A site built around an exposed β-strand poses a problem in two parts: a binder has to satisfy the strand's backbone hydrogen bonds while fitting the charged, polar and aromatic side chains around it. Here the site belonged to a DUF228 domain-containing protein from Borreliella. All structures and binding outcomes were computed, and none was measured experimentally.

Target sequence: MGYPYKRGVKRVIQEAQDNQNHYEPHVEAGGGEDLYGICIDIDEFSKTATIVPITNNFEGYLVAKDSTVKTKDKLVFNKDGALEKVTGTPNKATINATALSDAKQISNEVYLVKVAVFGNKAMSRN

Starting 64-residue minibinder: DEELLRLLRNPRVAANVLRAARRLRPGQEVLLIVGDWVIVVENRDGEIEIEALPFEEFERRRHQ

Structure prediction before any mutation:
Amino acid sequence: MGYPYKRGVKRVIQEAQDNQNHYEPHVEAGGGEDLYGICIDIDEFSKTATIVPITNNFEGYLVAKDSTVKTKDKLVFNKDGALEKVTGTPNKATINATALSDAKQISNEVYLVKVAVFGNKAMSRN
Amino acid sequence: DEELLRLLRNPRVAANVLRAARRLRPGQEVLLIVGDWVIVVENRDGEIEIEALPFEEFERRRHQ
């Protein structure tokens, strides 16, 4: 899975095994129903991850899945923690963010989009 | 309190906390996850409050 910087994250939970294989700092890139928060900073030297809880609002640049994300698109964090456009949707889809820019490729395989992330999971309107 | 001071002895952790605190707006919080610990930084109505506790204990408190 991807490096969690600028992505949605899920908790890394040790099941009834020893903790030898647990990834520090206890989060990794993730989304969907496992979404715990957004990683806005990582300091590899101190092994510190800075997380905005999903209950907080956030505005800033985050990783998009690809270049198909356009301004005003409704977005969700996918299983890799990248934002992707909501498509073909039942009314009950959880919307995590709204795009404030088009996604822009900044390097090979990396796209960024400016977004507003809602502090509570946005409910689709019924 | 004693656990927070121990974590802050690492100057990089202390710098990360200060940077996080400077970015917070009132009513917002961030979590700095450091090993098995979490440092909770919250802007409560213009005042920065900082607490450190074991990550497992933090999760229990927030999910009760």

The binder's first strand paired with the target through backbone hydrogen bonds from Leu31 and Ile33 to target Ile51 and Ala49, with its second and third helices adding side-chain contacts. Each candidate was made from the current lead, initially this design, and compared with it. Residues belong to the binder unless marked as the target's.

The first candidate combined Arg12His and Asn16Lys in the second helix. Arg12 had formed a salt bridge with target Asp43 and rested on target Phe45, while Asn16 had hydrogen-bonded to target Asp43 and Ser46. By the model, binding became far less likely. No reliable placement emerged, perhaps because neither replacement could reproduce that polar network.

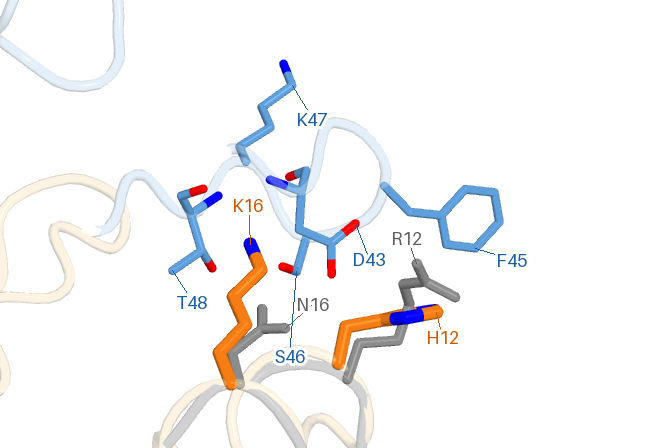
Arg12His and Asn16Lys are overlaid on the earlier pose, with old side chains gray, new ones orange, and target Asp43, Phe45 and Ser46 among the residues in blue. Here and below, any dashes link polar atoms that lie close in one sampled model; the discussion ignores those that don't recur across predictions.

Glu29Asp was paired with His63Trp. In the first strand, Glu29 had lain against target Pro53 and bonded through its backbone to target Asn56; His63, in the third helix, had no stable partner. The pair came out ahead in the prediction and was carried forward. Asp29 exchanged the proline contact for a further hydrogen bond to target Asn56, whereas Trp63 made no lasting contact. That bond may explain the gain, although the changes were not separated.

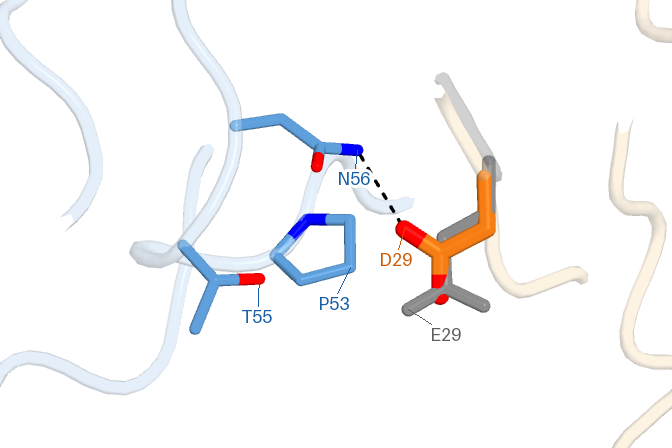
Glu29Asp is shown with target Pro53, Thr55 and Asn56.

Arg12Gln and Asp29Lys replaced the partners of target Asp43 and Asn56, respectively. Predicted affinity was far lower, and the binder found no dependable position. Loss of the salt bridge was a plausible cause, but so was the charge reversal at position 29.

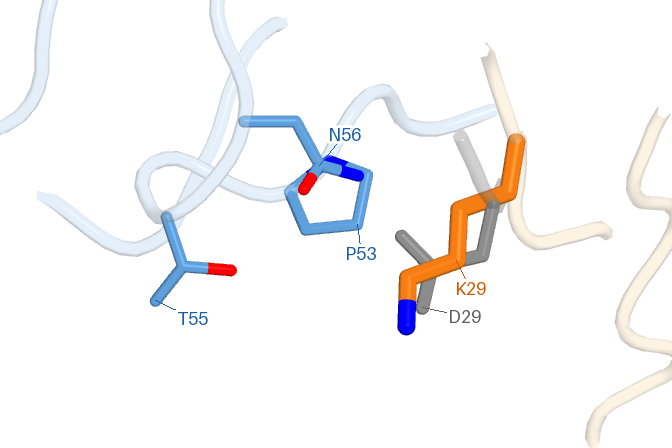
Asp29Lys appears beside target Pro53, Thr55 and Asn56.

Val13Ile enlarged a second-helix residue that had only grazed target Ser46 and Thr48. The prediction was essentially unchanged, and valine stayed. Ile13 packed against target Ser46 while Asn16 lost its hydrogen bond to that serine, suggesting an even trade.

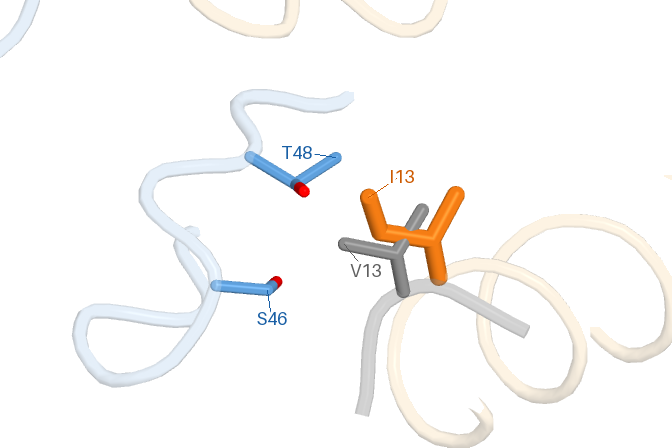
Val13Ile is drawn with target Ser46 and Thr48.

Asp29Pro and Leu31Ala both fell in the pairing strand. Asp29 had bonded to target Asn56, and Leu31 had touched target Tyr36 and Pro53 besides pairing with target Ile51. The calculation strongly disfavored this candidate and gave no trustworthy complex. Proline lacks a backbone NH and alanine offers little packing surface, so either could have undermined the strand.

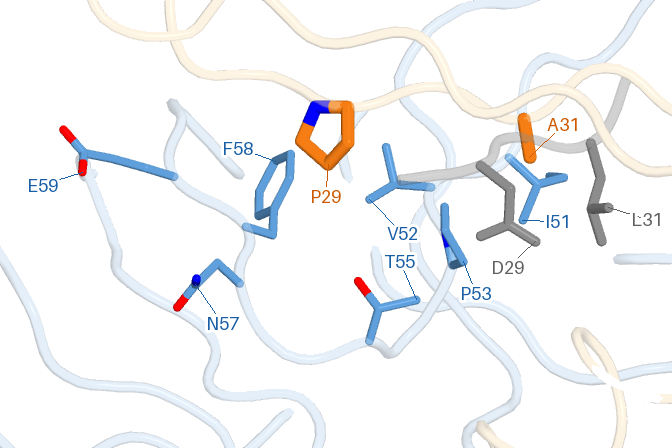
Asp29Pro and Leu31Ala are shown near target Ile51, Val52, Pro53 and Thr55.

Another candidate joined Asn16Lys to Val34Trp. Asn16 had engaged target Asp43 and Ser46, and Val34, in the first strand, had sat against target Thr48. It fell far behind in the prediction, without a settled binding mode. Both candidates containing Lys16 had now fared this way, though crowding by tryptophan could also have contributed.

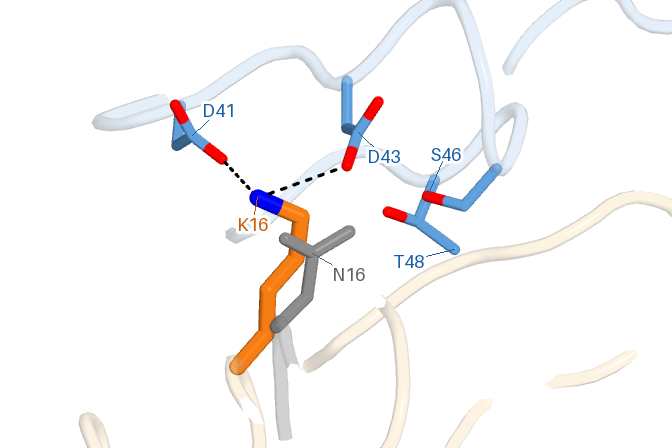
Asn16Lys appears with target Asp41, Asp43, Ser46 and Thr48.

Leu32Ile moved the branch point of a strand side chain resting on target Thr48. Predicted affinity stayed about level, and the current lead was retained. Ile32 kept that contact, consistent with its similar size and hydrophobicity. Elsewhere, Asn16 switched its hydrogen bonding to target Thr50, and Phe55 left target Tyr36.

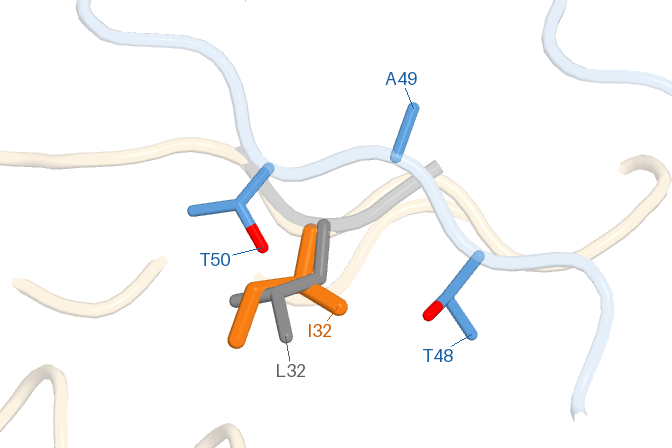
Leu32Ile is shown against target Thr48, Ala49 and Thr50.

Gln28Glu was tested with Glu59Arg. Gln28, in the first strand, had brushed target Asn56 and Asn57; Glu59, in the third helix, had a salt bridge to target Arg11 and a hydrogen bond to target Tyr36. The calculation favored this candidate, which became the current lead. Glu28 packed against target Asn56, while Arg59 only skimmed target Val12 and Gln14. Trp63 now lay on target Arg11 and Tyr36, suggesting that aromatic packing had usefully replaced the glutamate there, despite some contacts lost elsewhere.

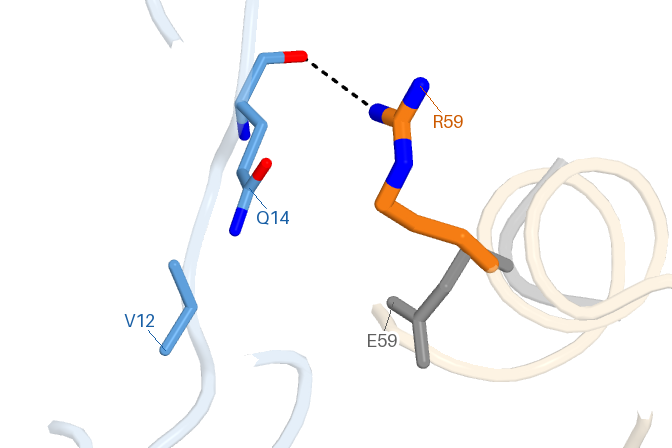
Glu59Arg is drawn near target Val12 and Gln14, with the earlier binder overlaid on the candidate's pose.

Arg23Val and Leu32Asp altered a second-helix contact with target Ile40 and Phe58 and the strand contact with target Thr48. The model rated binding much less likely and could not place the binder with confidence. The cost of burying a carboxylate beside the paired strands was a reasonable, though unisolated, explanation.

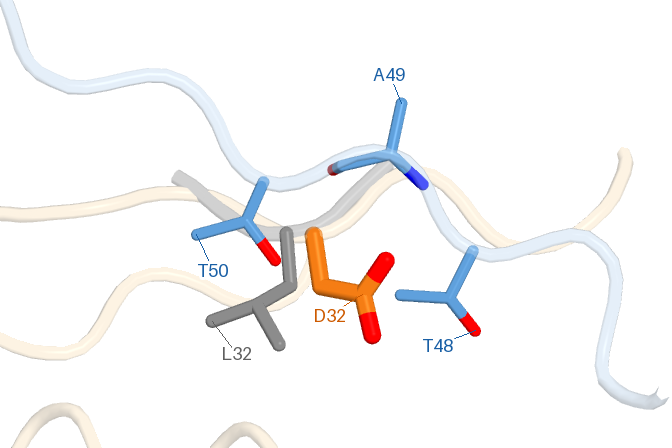
Leu32Asp is overlaid on the earlier pose beside target Thr48, Ala49 and Thr50.

Arg23Leu changed only the residue lying against target Ile40 and Phe58. Predicted affinity was higher, and the leucine was kept. Leu23 scarcely reached target Ile40, but Arg25 gained packing on target Asn57 and Glu28 bonded to that residue's backbone. The benefit may therefore have been indirect, with removal of a long, charged side chain letting the adjoining loop settle.

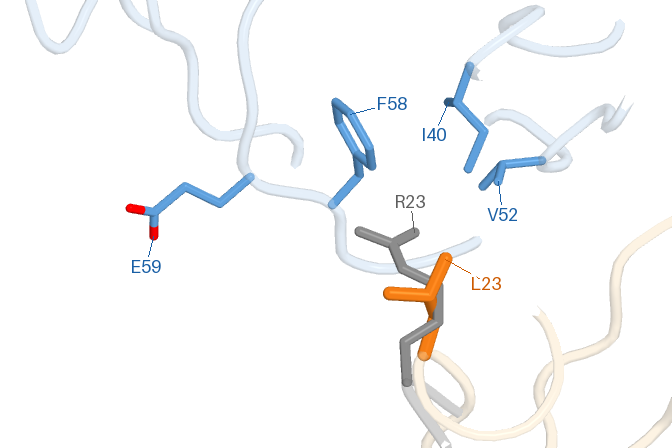
Arg23Leu appears with target Ile40, Val52, Phe58 and Glu59.

Leu32Val and Phe55Ala shortened side chains that had contacted target Thr48 and, from the third helix, target His26. This candidate came out far behind in the prediction. Val32 made only glancing contacts, although Ala55 still touched target His26. Hydrogen bonds from Asn16 to target Asp43 and from Asp36 to target His26 disappeared, so the smaller residues may have loosened the wider fit.

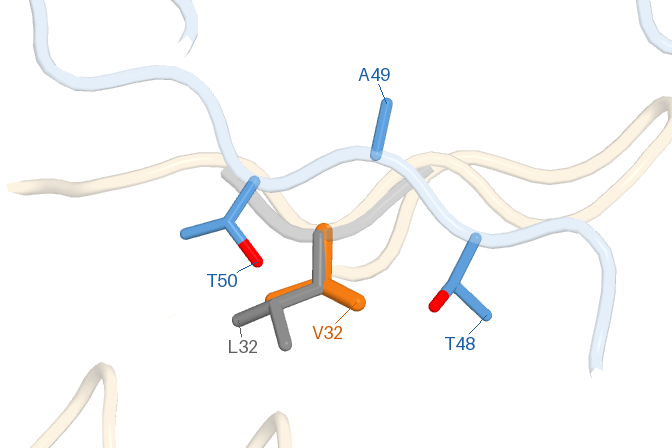
Leu32Val is drawn beside target Thr48, Ala49 and Thr50.

Gly35His and Asp36Asn lay in the loop after the pairing strand. Both old residues had hydrogen-bonded to target His26, and Asp36 had sat close to target Glu24. By the model this candidate was more likely to bind, and it became the current lead. His35 made backbone hydrogen bonds to target Glu24 and His26 and leaned on target Lys47. Asn36 kept the bond to target His26 and added packing and a hydrogen bond at target His22. Relief of repulsion between the two acids and the extra contacts could both have helped.

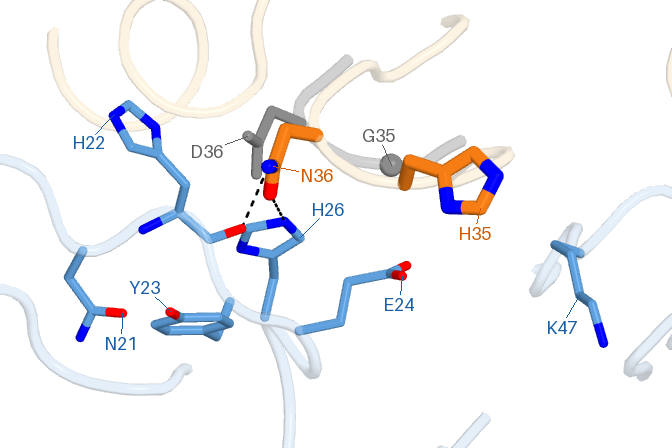
Gly35His and Asp36Asn are shown with target His22, Glu24, His26 and Lys47.

Arg59Glu restored the starting residue where arginine had lightly touched target Val12, Gln14 and His26. The reversal was strongly disfavored by the calculation. Glu59 regained its hydrogen bond to target Tyr36, but the binder shifted, losing contacts with target Asn57 and Tyr3. Glutamate seemed to draw it into a poorer overall arrangement, even with a salt bridge gained between Arg19 and target Asp41.

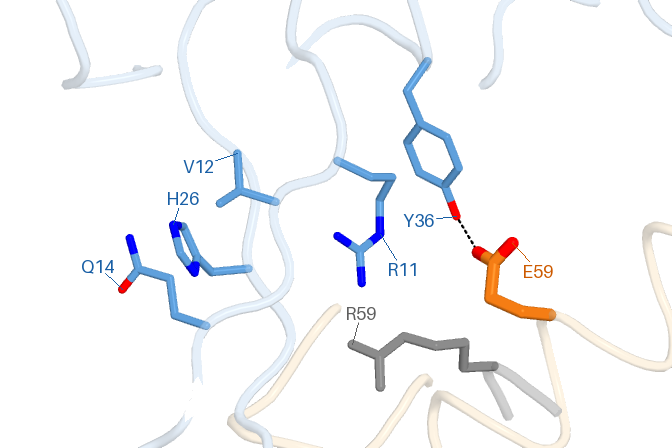
Arg59Glu appears among target Arg11, Val12, Gln14, His26 and Tyr36.

Arg25Glu and Glu28Pro replaced a loop residue resting on target Asn57 and a strand residue engaging target Asn56 and Asn57. Predicted affinity dropped sharply, and no reliable complex resulted. Proline may have distorted the strand while removing side-chain hydrogen bonding, but the charge reversal's share was unknown.

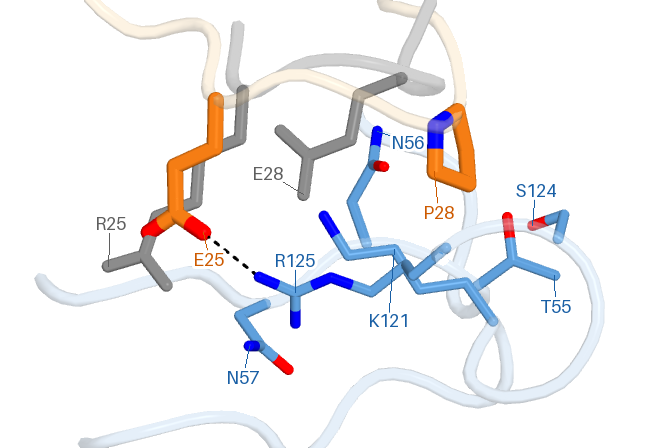
Arg25Glu and Glu28Pro are drawn near target Asn56, Asn57, Lys121 and Arg125.

Val30Leu accompanied Phe55Leu, at strand and helix positions that had touched target Val52 and His26, respectively. The candidate was much less likely to bind, according to the model. Both leucines kept those partners, and His35 gained contacts with target Glu24, but contacts with target Asn57 and Tyr3 were lost. Altered side-chain shape may have disturbed the seating of the strand.

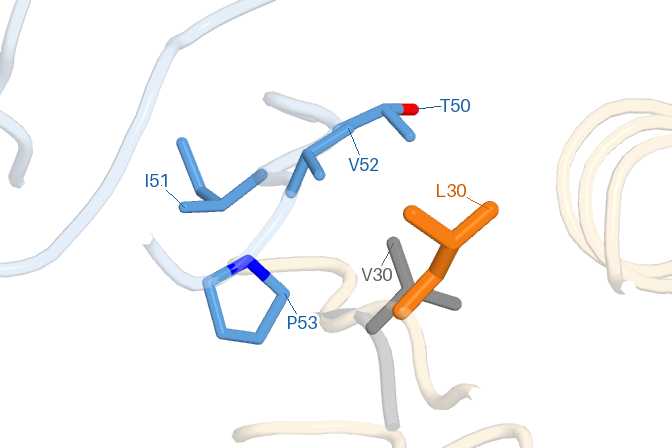
Val30Leu is shown with target Thr50, Ile51, Val52 and Pro53.

Phe55Leu was also combined with Asp29His, where Phe55 had met target His26 and the Asp29 backbone had bonded to target Asn56. This pair came out behind in the prediction. Both contacts survived and His29 added packing on target Pro53, but Ile33 moved from target Tyr3 and His26 to target Pro25. The shared Leu55 was a possible cause, although it was never tested alone.

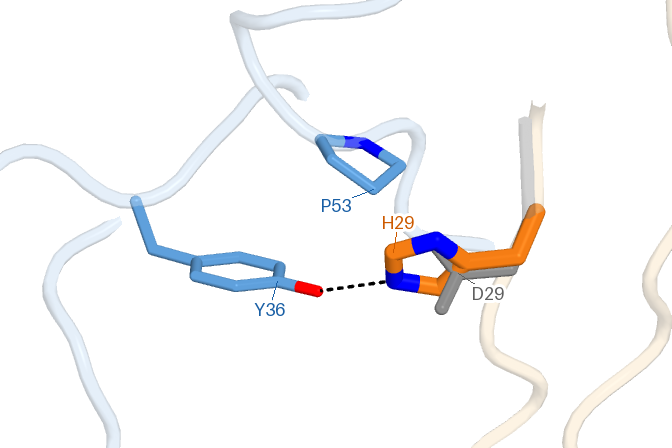
Asp29His appears beside target Tyr36 and Pro53.

Trp63His restored histidine where tryptophan had covered target Arg11, Val27 and Tyr36. Predicted affinity was far lower. His63 contacted only target Arg11, and the binder shifted, giving up contacts with target Val52 and Asn57. The broad indole ring had apparently become an anchor that the smaller imidazole could not replace.

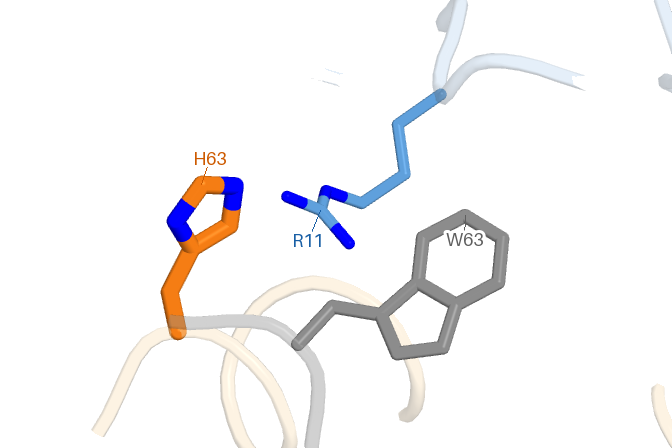
Trp63His is drawn with target Arg11, with the earlier binder overlaid on the candidate's pose.

Ala20Ile and Arg25Met changed a second-helix residue just reaching target Thr50 and the loop contact with target Asn57. The calculation disfavored the pair by a wide margin. Ile20 packed on target Thr50, Met25 found no steady partner, and Asn16 lost its bonds to target Asp43 and Ser46. Added bulk may have pushed the helix away, with the lost loop contact possibly adding to the cost.

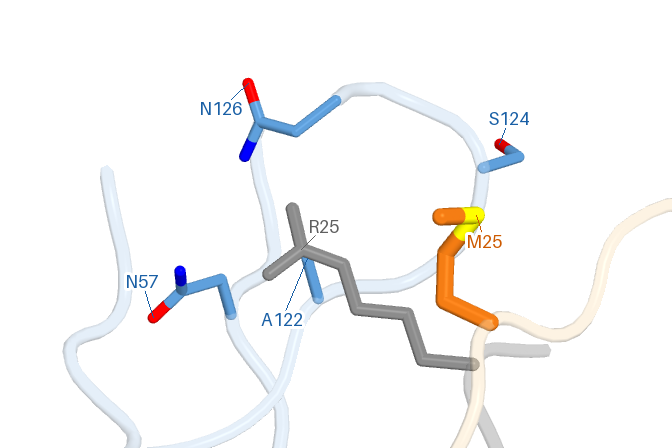
Arg25Met is shown near target Asn57, Ala122, Ser124 and Asn126.

Arg25Tyr placed an aromatic ring where arginine had rested on target Asn57. The prediction hardly moved, so arginine was retained. Tyr25 preserved the contact, suggesting that positive charge was dispensable there.

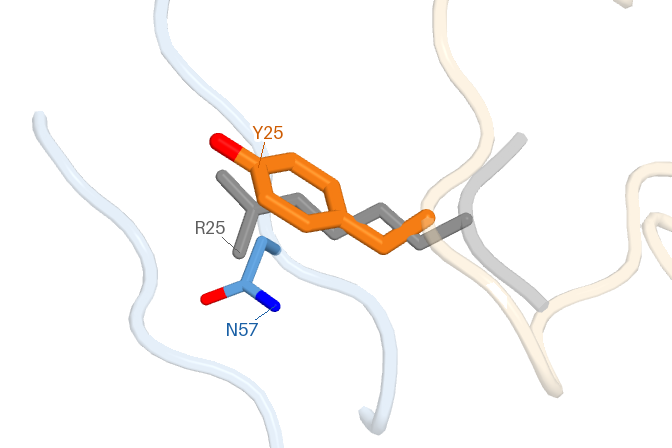
Arg25Tyr appears beside target Asn57.

The best design overall was the lead established by Gly35His and Asp36Asn, which also carried Arg23Leu, Gln28Glu, Glu29Asp, Glu59Arg and His63Trp. Its interface was modelled with confidence, and its predicted affinity was far higher than that of the starting design.

Final sequence: DEELLRLLRNPRVAANVLRAARLLRPGEDVLLIVHNWVIVVENRDGEIEIEALPFEEFRRRRWQ

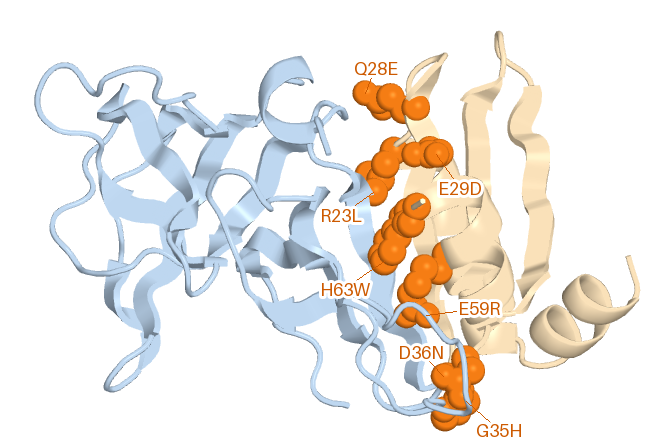
The whole final complex is shown with the target pale blue, the binder pale orange, and side chains differing from the start as orange spheres.

For this target, the predictions favored a paired strand supported at both ends. Leu31 and Ile33 supplied backbone bonds to target Ile51 and Ala49, within a run of medium-sized hydrophobic residues from 30 to 34, where position 32 accepted leucine or isoleucine. At one end, Glu28 and Asp29 hydrogen-bonded to target Asn57 and Asn56, aided by arginine or tyrosine at 25 and, apparently indirectly, by leucine at 23. At the other, His35 and neutral Asn36 suited the loop around target Glu24. From the helices, Arg12 and Asn16 offered charge and hydrogen bonds to target Asp43, and Phe55 met target His26. Single reversals gave the clearest support to tryptophan at 63, over target Arg11, Val27 and Tyr36, and to arginine rather than glutamate at 59.

Besides those reversals, the predictions disfavored candidates that replaced Arg12, Asn16 or Phe55, put proline in the strand, made position 32 smaller or acidic, or added bulk at 20, 30 or 34. These latter changes all came in pairs, so their individual costs remained uncertain.